A nanobody against a Paenibacillus helix-turn-helix regulator

A glutamine on a helix, flanked by leucines, an isoleucine and a glutamate, offers a hydrogen-bonding group amid largely nonpolar neighbours. It belongs to the target, a helix-turn-helix transcriptional regulator from Paenibacillus sp. 481, whose sequence here may be one domain of the protein. All structures are modelled, so every effect on binding is a prediction rather than a measurement.

Target: MIEPRNWLIRCRGSRTQIEVAQLSLIQRSSYSNIERGRRDPSVSVAKRIGQALGFQWQRFFEGSDAIDCDRVEAVLTRDKHSRLTNTTISL

Starting nanobody: QVQLQESGGGLVQPGGSLRLSCAASGSTSSILATGWYRQPPGKQREWVATILKDGDTGYADSVKGRFAISRDNAKNTVYLQMNDLKPEDTAVYYCNALWRTGKSWGQGTQVTVSS

Backbone model:
Amino acid sequence: MIEPRNWLIRCRGSRTQIEVAQLSLIQRSSYSNIERGRRDPSVSVAKRIGQALGFQWQRFFEGSDAIDCDRVEAVLTRDKHSRLTNTTISL
Amino acid sequence: QVQLQESGGGLVQPGGSLRLSCAASGSTSSILATGWYRQPPGKQREWVATILKDGDTGYADSVKGRFAISRDNAKNTVYLQMNDLKPEDTAVYYCNALWRTGKSWGQGTQVTVSS
């Protein structure tokens, strides 16, 4: 059964598949197959995609629990503010 | 803005070599990736090779072992060394550059591999 990775489409946003593929050192068709759920990326490709789009690469392998595409920096910033202020996380 | 100029294309016999150059000008320190694509006659543009800002490189399977991408930061130039050229390598070759909020394409340079 093939399910598209809709979360990845949302994370890509305004970037094209070609741009993400380029940043990930793969062909656009390979990226497209990953996005459509026809193929799992290697760990190295997953890391490059996550770096390019701002999500943790493990998302590819941990099921369908959705979190919004937050930048890794933004998530880490929220964690820091959370520890320091505990009441306000604004992005 | 980043502007790109390709050079080095031409006519070569099968088994020959060419080196393409992609000279960048403008805000070159913001470039995240520089790559080469090609458009064979009657076909869609296809990826050939990419070099990332950190120096990592990647190649299409059809060119692995024959083509090499490199960068000379002092000249803001990315090179594509093409060895053991085959007729199927005939195409217009384009370089592009990608930065955080944008992209640029060069005008293309023709490579023809024929007897």

Numbering runs sequentially along each chain, without an antibody scheme. In the starting model, the binder's framework residue Tyr37 rests on target Ile18, and Trp47 covers the target loop from Leu25 to Gln27. CDR2 lies over target Gln22, Leu23 and Leu25, while CDR3 meets Arg15, Glu19, Gln22 and Leu23. Each candidate makes substitutions in the binder and is compared with the reference, the best design so far.

The first candidate combines Lys53→Arg in CDR2 with Asn96→Asp in CDR3, and predicted affinity rises. Neither residue at 53 keeps a steady contact, and Asp96 hydrogen-bonds to target Gln22 as the similarly sized asparagine does. Nearby, binder Lys103 trades its salt bridge with target Glu19 for a hydrogen bond to Gln22. These contacts do not clearly explain the gain. Both substitutions enter the reference.

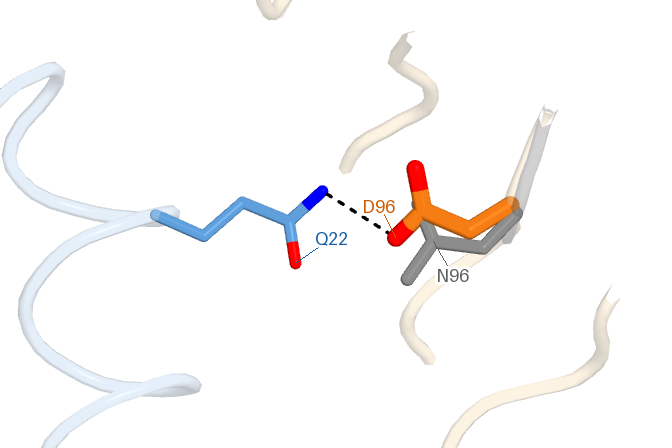
Asn96→Asp beside target Gln22, with the old binder laid onto the new pose; close-ups show old side chains in gray, new ones in orange and target residues in blue. In every panel, a dashed line is a polar contact in that particular model; the text follows the consensus of the predictions, so the two can differ.

Thr57→Asn in CDR2 with Asp96→Glu is predicted to weaken binding greatly. Thr57 only grazes target Leu25, whereas Asp96 hydrogen-bonds to Gln22, and the candidate has no reliable pose. Glutamate keeps the charge but adds a carbon, which may overshoot that partner, though the two changes cannot be separated. The reference stays.

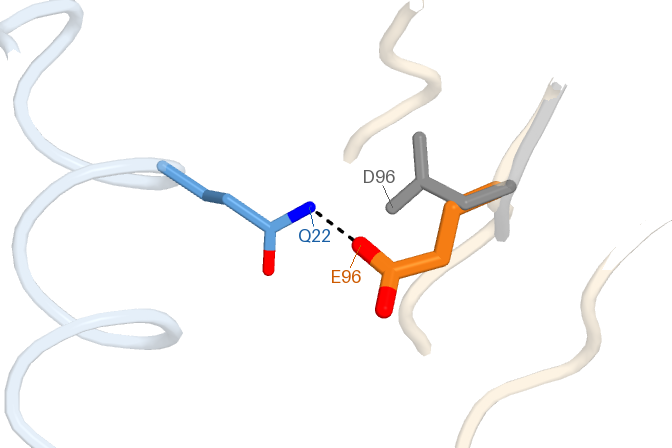
Asp96→Glu with target Gln22.

With Gly58→Asn in CDR2 and Leu98→Phe in CDR3, predicted affinity falls steeply. Gly58 brushes target Leu25, and Leu98 sits against Glu19 and Leu23. Both replacements add bulk that may not fit, and the model cannot place the nanobody with confidence. Neither is kept.

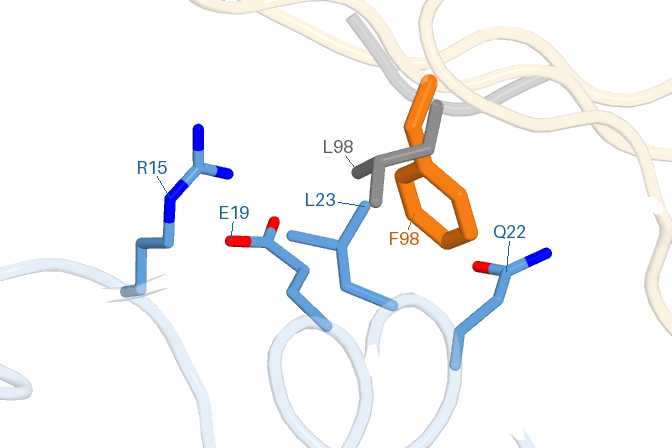
Leu98→Phe laid onto the earlier pose, near target Arg15, Glu19, Gln22 and Leu23.

The modelled interaction also gets much weaker with Gly58→Ala, Leu98→Ala and, in CDR3, Arg100→Leu, which are discarded. No dependable pose emerges. Alanine removes most of the side chain that meets target Glu19 and Leu23, a plausible cost. Arg100 bonds to target Arg15 through its backbone, which leucine could in principle also do.

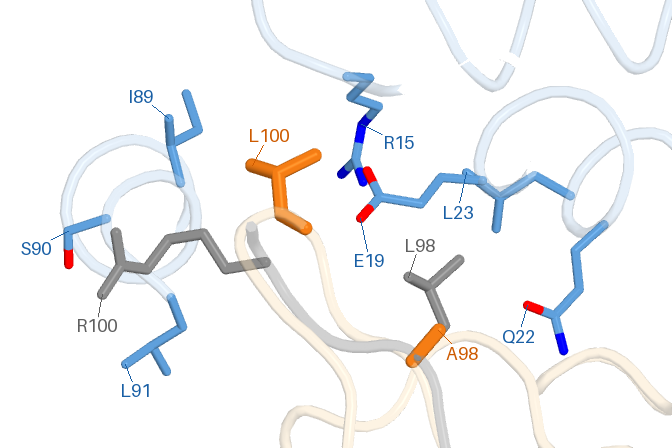
Arg100→Leu and Leu98→Ala laid onto the earlier pose, with target residues including Arg15, Glu19, Gln22 and Leu23.

Thr34→Asn in CDR1 and Trp99→Arg in CDR3 are together predicted to boost binding. Position 34 skims target Gln22 before and after. Trp99 only grazes target Arg15, Arg99 has no steady partner, and binder Arg100 loses its backbone bond to Arg15. The contacts leave the improvement unexplained, but suggest that the large aromatic ring is dispensable. This candidate becomes the reference.

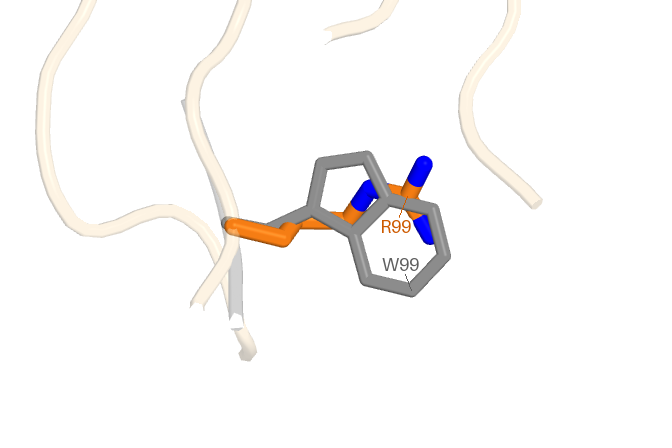
Trp99→Arg, with no target residue close enough to be drawn.

For Gly58→Arg with Leu98→Ile, predicted affinity is far lower, and the reference is unchanged. No trustworthy pose remains. Arginine puts a long charged chain near target Leu25. Isoleucine is as hydrophobic as leucine but branches closer to the backbone, so it may fit poorly against target Glu19, Gln22 and Leu23. Either change could be responsible.

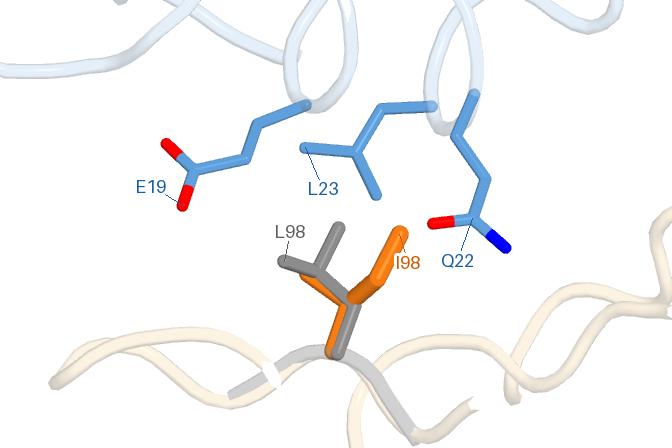
Leu98→Ile laid onto the earlier pose, beside target Glu19, Gln22 and Leu23.

The next candidate carries Asp96→Asn, Thr101→Ser and Lys103→Leu, all in CDR3, and the modelled interaction gets stronger. The restored Asn96 keeps the hydrogen bond to target Gln22, and Ser101 lightly touches Thr77, where threonine has no steady contact. Position 103 gives up its bond to Gln22 and packs against target Ile18 and Glu19 instead. Framework Tyr37 and Trp105 also gain packing on Ile18, and Tyr37 hydrogen-bonds to Gln22.

A nonpolar cluster around Ile18 plausibly outweighs what is lost: binder Ala33's packing on Gln22, and binder Asp56's packing and salt bridge with target Arg48. No substitution is tested alone, and all three are carried forward.

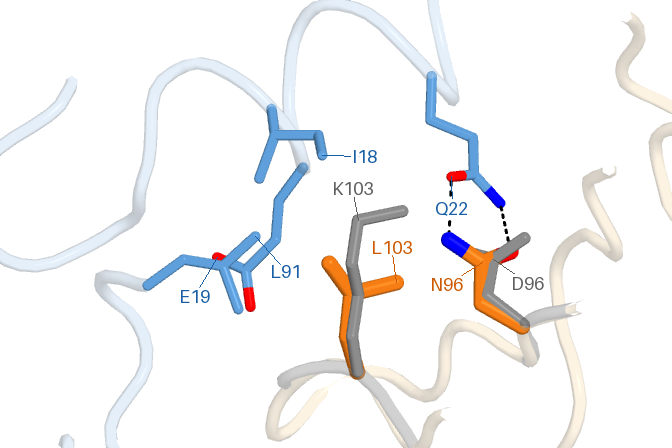
Lys103→Leu and Asp96→Asn near target Ile18, Glu19 and Gln22, with the old binder laid onto the new pose.

Combining Thr50→His in CDR2 with Asn96→Gln and Arg100→Tyr is predicted to diminish binding severely, so the reference stands. The candidate finds no convincing pose. In the reference, Thr50 packs against target Gln22 and Leu25, and Asn96 bonds to Gln22; larger residues may crowd that spot. Arg100 now hydrogen-bonds to the backbone of target Ala74 and Val75, and its own backbone bonds to Thr77. Tyrosine is unlikely to replace arginine's several hydrogen-bond donors.

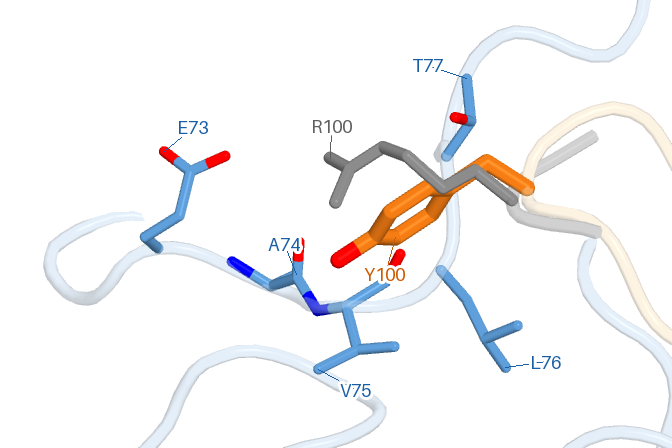
Arg100→Tyr laid onto the earlier pose, beside the target loop from Glu73 to Thr77.

Predicted affinity falls sharply with Leu32→Ile in CDR1 and Asn96→Arg, and both are dropped. Leu32 makes only glancing contact with target Leu23 and Val75. The more drastic change swaps the short partner of target Gln22 for a long, charged one, making it the likelier reason that no reliable pose is found.

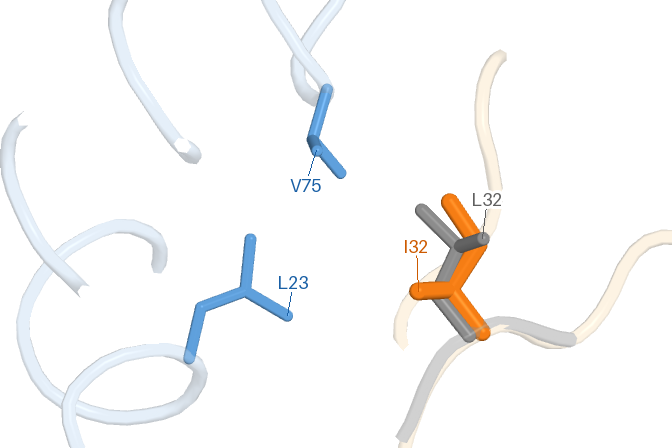
Leu32→Ile laid onto the earlier pose, near target Leu23 and Val75.

Leu52→His in CDR2 with Gly102→Ala in CDR3 makes the modelled interaction much weaker and is not retained. The binder's placement becomes uncertain. Leu52 nestles against target Leu23 and Leu25, a nonpolar patch that probably suits a polar ring less well. Gly102 only brushes target Glu19, but alanine could restrict the loop's shape.

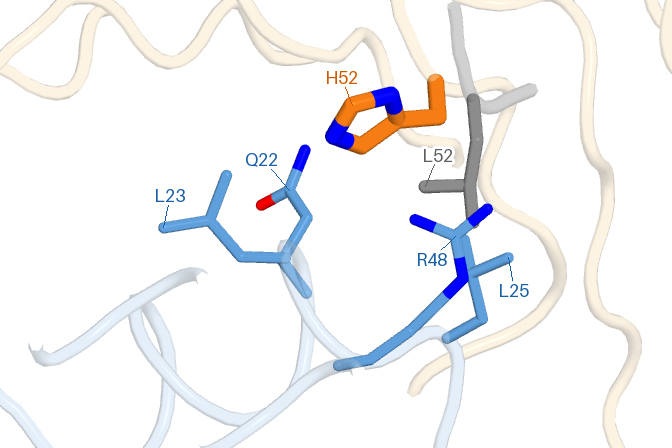
Leu52→His with target Gln22, Leu23, Leu25 and Arg48.

With Leu52→Tyr and Arg99→Ser, predicted affinity is again far lower, leaving the reference in place. The model settles on no pose. Arg99 has only a marginal contact with target Leu76, so suspicion falls mainly on the broad, rigid tyrosine replacing the leucine that fits against target Leu23 and Leu25.

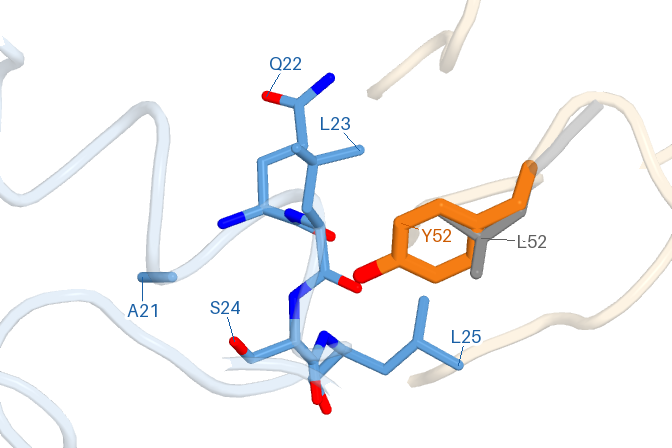
Leu52→Tyr laid onto the earlier pose, beside target residues Ala21 to Leu25.

Arg100→Lys with Ser101→Pro is predicted to weaken binding. The hydrogen bonds to target Ala74, Val75 and Thr77 disappear, and Lys100 merely grazes Arg15. Pro101 loses serine's light touch on Thr77, and binder Tyr37 stops packing on Gln22. Positive charge alone seems insufficient at 100, although proline may also distort the backbone. The reference keeps arginine and serine.

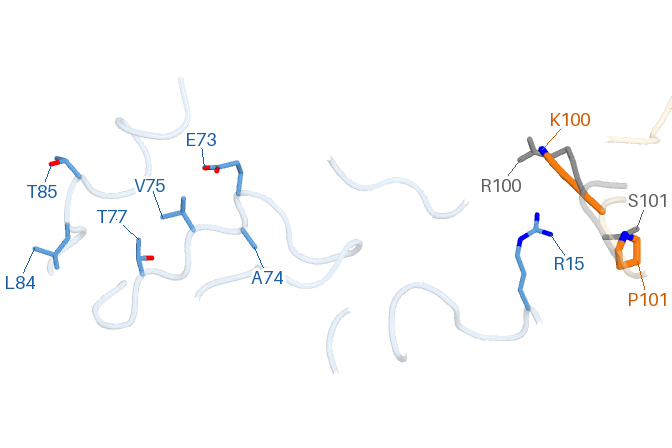
Arg100→Lys and Ser101→Pro, with target residues including Arg15, Ala74, Val75 and Thr77.

The pairing of Gly35→Arg in CDR1 and Asp56→Lys in CDR2 sends predicted affinity far down and is set aside. No credible pose is produced. Gly35 lies just within reach of target Gln22, where there may be no room for arginine. Asp56 only skims target Leu25, but reversing its charge could be unfavourable near Arg48, its former partner.

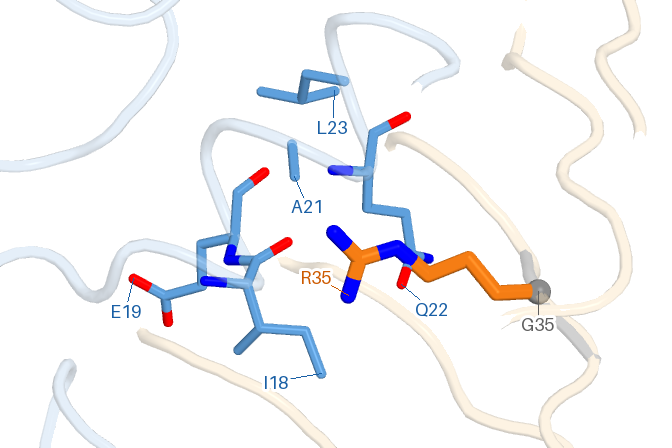
Gly35→Arg laid onto the earlier pose, near target Ile18, Glu19, Gln22 and Leu23.

Leu52→Arg with Leu98→Phe is predicted to diminish binding greatly. The pose shifts, with Arg52 still against target Leu25 but hydrogen-bonding to Gln51 and the backbone of Leu23 instead of packing on Leu23. Phe98 keeps target Glu19 and Leu23 but loses Leu76, and binder Trp105 leaves Ile18. The new polar bonds apparently do not repay the lost nonpolar packing, and both leucines stay.

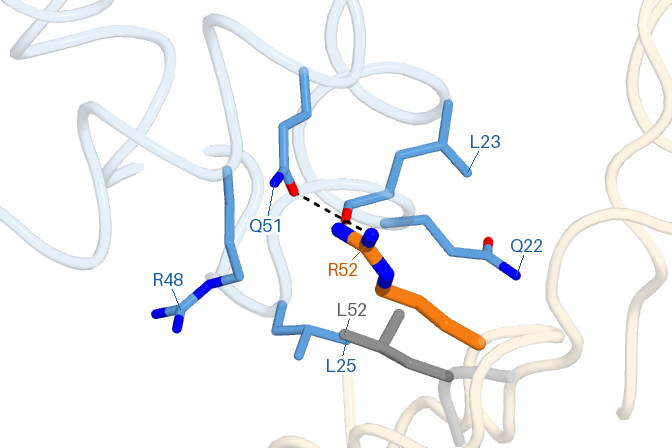
Leu52→Arg with target Leu23, Leu25 and Gln51 among its neighbours.

The modelled interaction gets far weaker with Gly35→Ser, Thr50→Lys and Leu103→Met, none of which is adopted. The pose is too uncertain to read. The first two add bulk beside target Gln22, and lysine also brings charge toward Leu25. Methionine could plausibly still cover target Ile18 and Glu19, so this result says little about it individually.

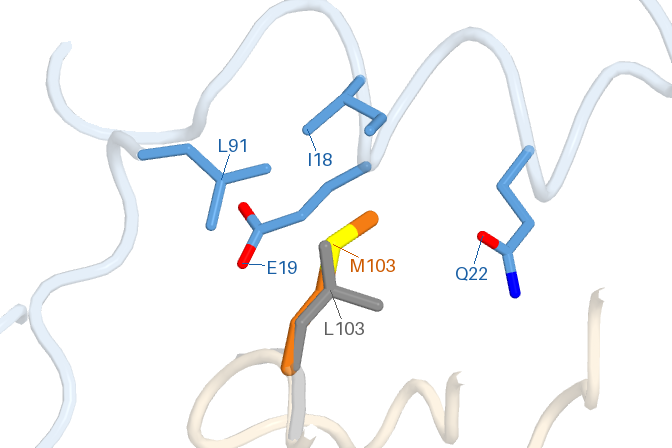
Leu103→Met laid onto the earlier pose, near target Ile18, Glu19 and Gln22.

For Leu52→Trp with Leu98→Ile, predicted affinity falls a long way, and the reference holds. The nanobody takes a different pose. Trp52 packs against target Pro4, Ile9 and Arg36 and hydrogen-bonds to Glu35, while Ile98 meets Asn6, Ile9 and Arg10. Both have left the patch around target Leu23, suggesting that the pair fits the original site poorly.

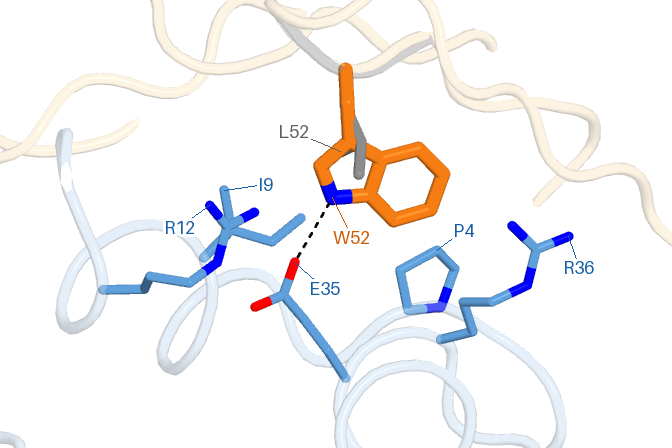
Leu52→Trp near target Pro4, Ile9, Glu35 and Arg36, with the old binder laid onto the new pose.

With Arg99→Asp and Leu103→Arg, predicted affinity is lower, and neither is kept. Asp99 loses the faint contact with target Leu76. Arg103 still lies against target Ile18 and Glu19, but binder Tyr37 and Trp105 lose their packing on Ile18, and Tyr37 its bond to Gln22. These contacts arrived with Leu103, which supports the inference that leucine organises the cluster better than lysine or arginine.

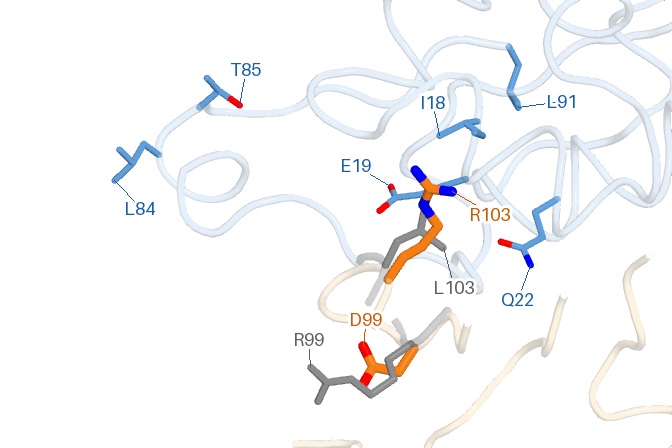
Leu103→Arg and Arg99→Asp, with target residues including Ile18, Glu19 and Gln22.

The best design overall is the seventh candidate, which differs from the start by Thr34→Asn, Lys53→Arg, Trp99→Arg, Thr101→Ser and Lys103→Leu. Its predicted affinity is far higher than the starting nanobody's, and its interface is modelled with confidence.

Final nanobody: QVQLQESGGGLVQPGGSLRLSCAASGSTSSILANGWYRQPPGKQREWVATILRDGDTGYADSVKGRFAISRDNAKNTVYLQMNDLKPEDTAVYYCNALRRSGLSWGQGTQVTVSS

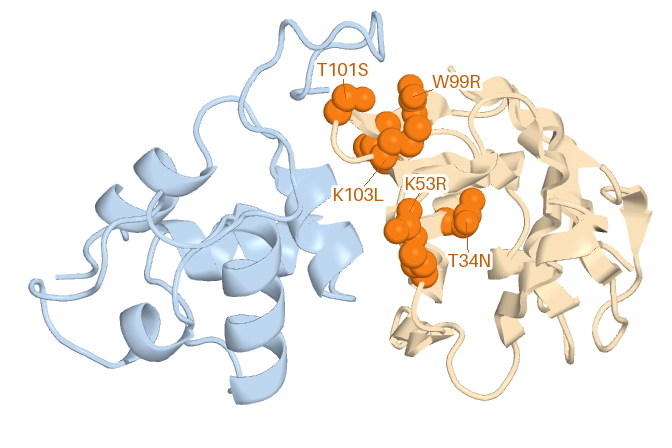
The final complex, with the target pale blue, the binder pale orange and side chains that differ from the start as orange spheres.

Against this target, the predictions favor nonpolar packing around a hydrogen-bonded Gln22. That glutamine is met by binder Tyr37, the small Thr50 and a short polar residue at 96, asparagine or aspartate. Leu103 joins Tyr37 and Trp105 over target Ile18. Leu52 covers target Leu23 and Leu25, Leu98 covers Glu19, Leu23 and Leu76, and Trp47 lies along Leu25 to Gln27. Arg100 supplies hydrogen bonds to the target loop at Ala74, Val75 and Thr77.

The predictions disfavor longer side chains at binder positions 50 and 96, replacing the leucines at 52 and 98 or the arginine at 100, positive charge at 103, and side chains in place of Gly35 or Gly58. Because every candidate combines substitutions, these preferences remain inferences, least certain for the glycines.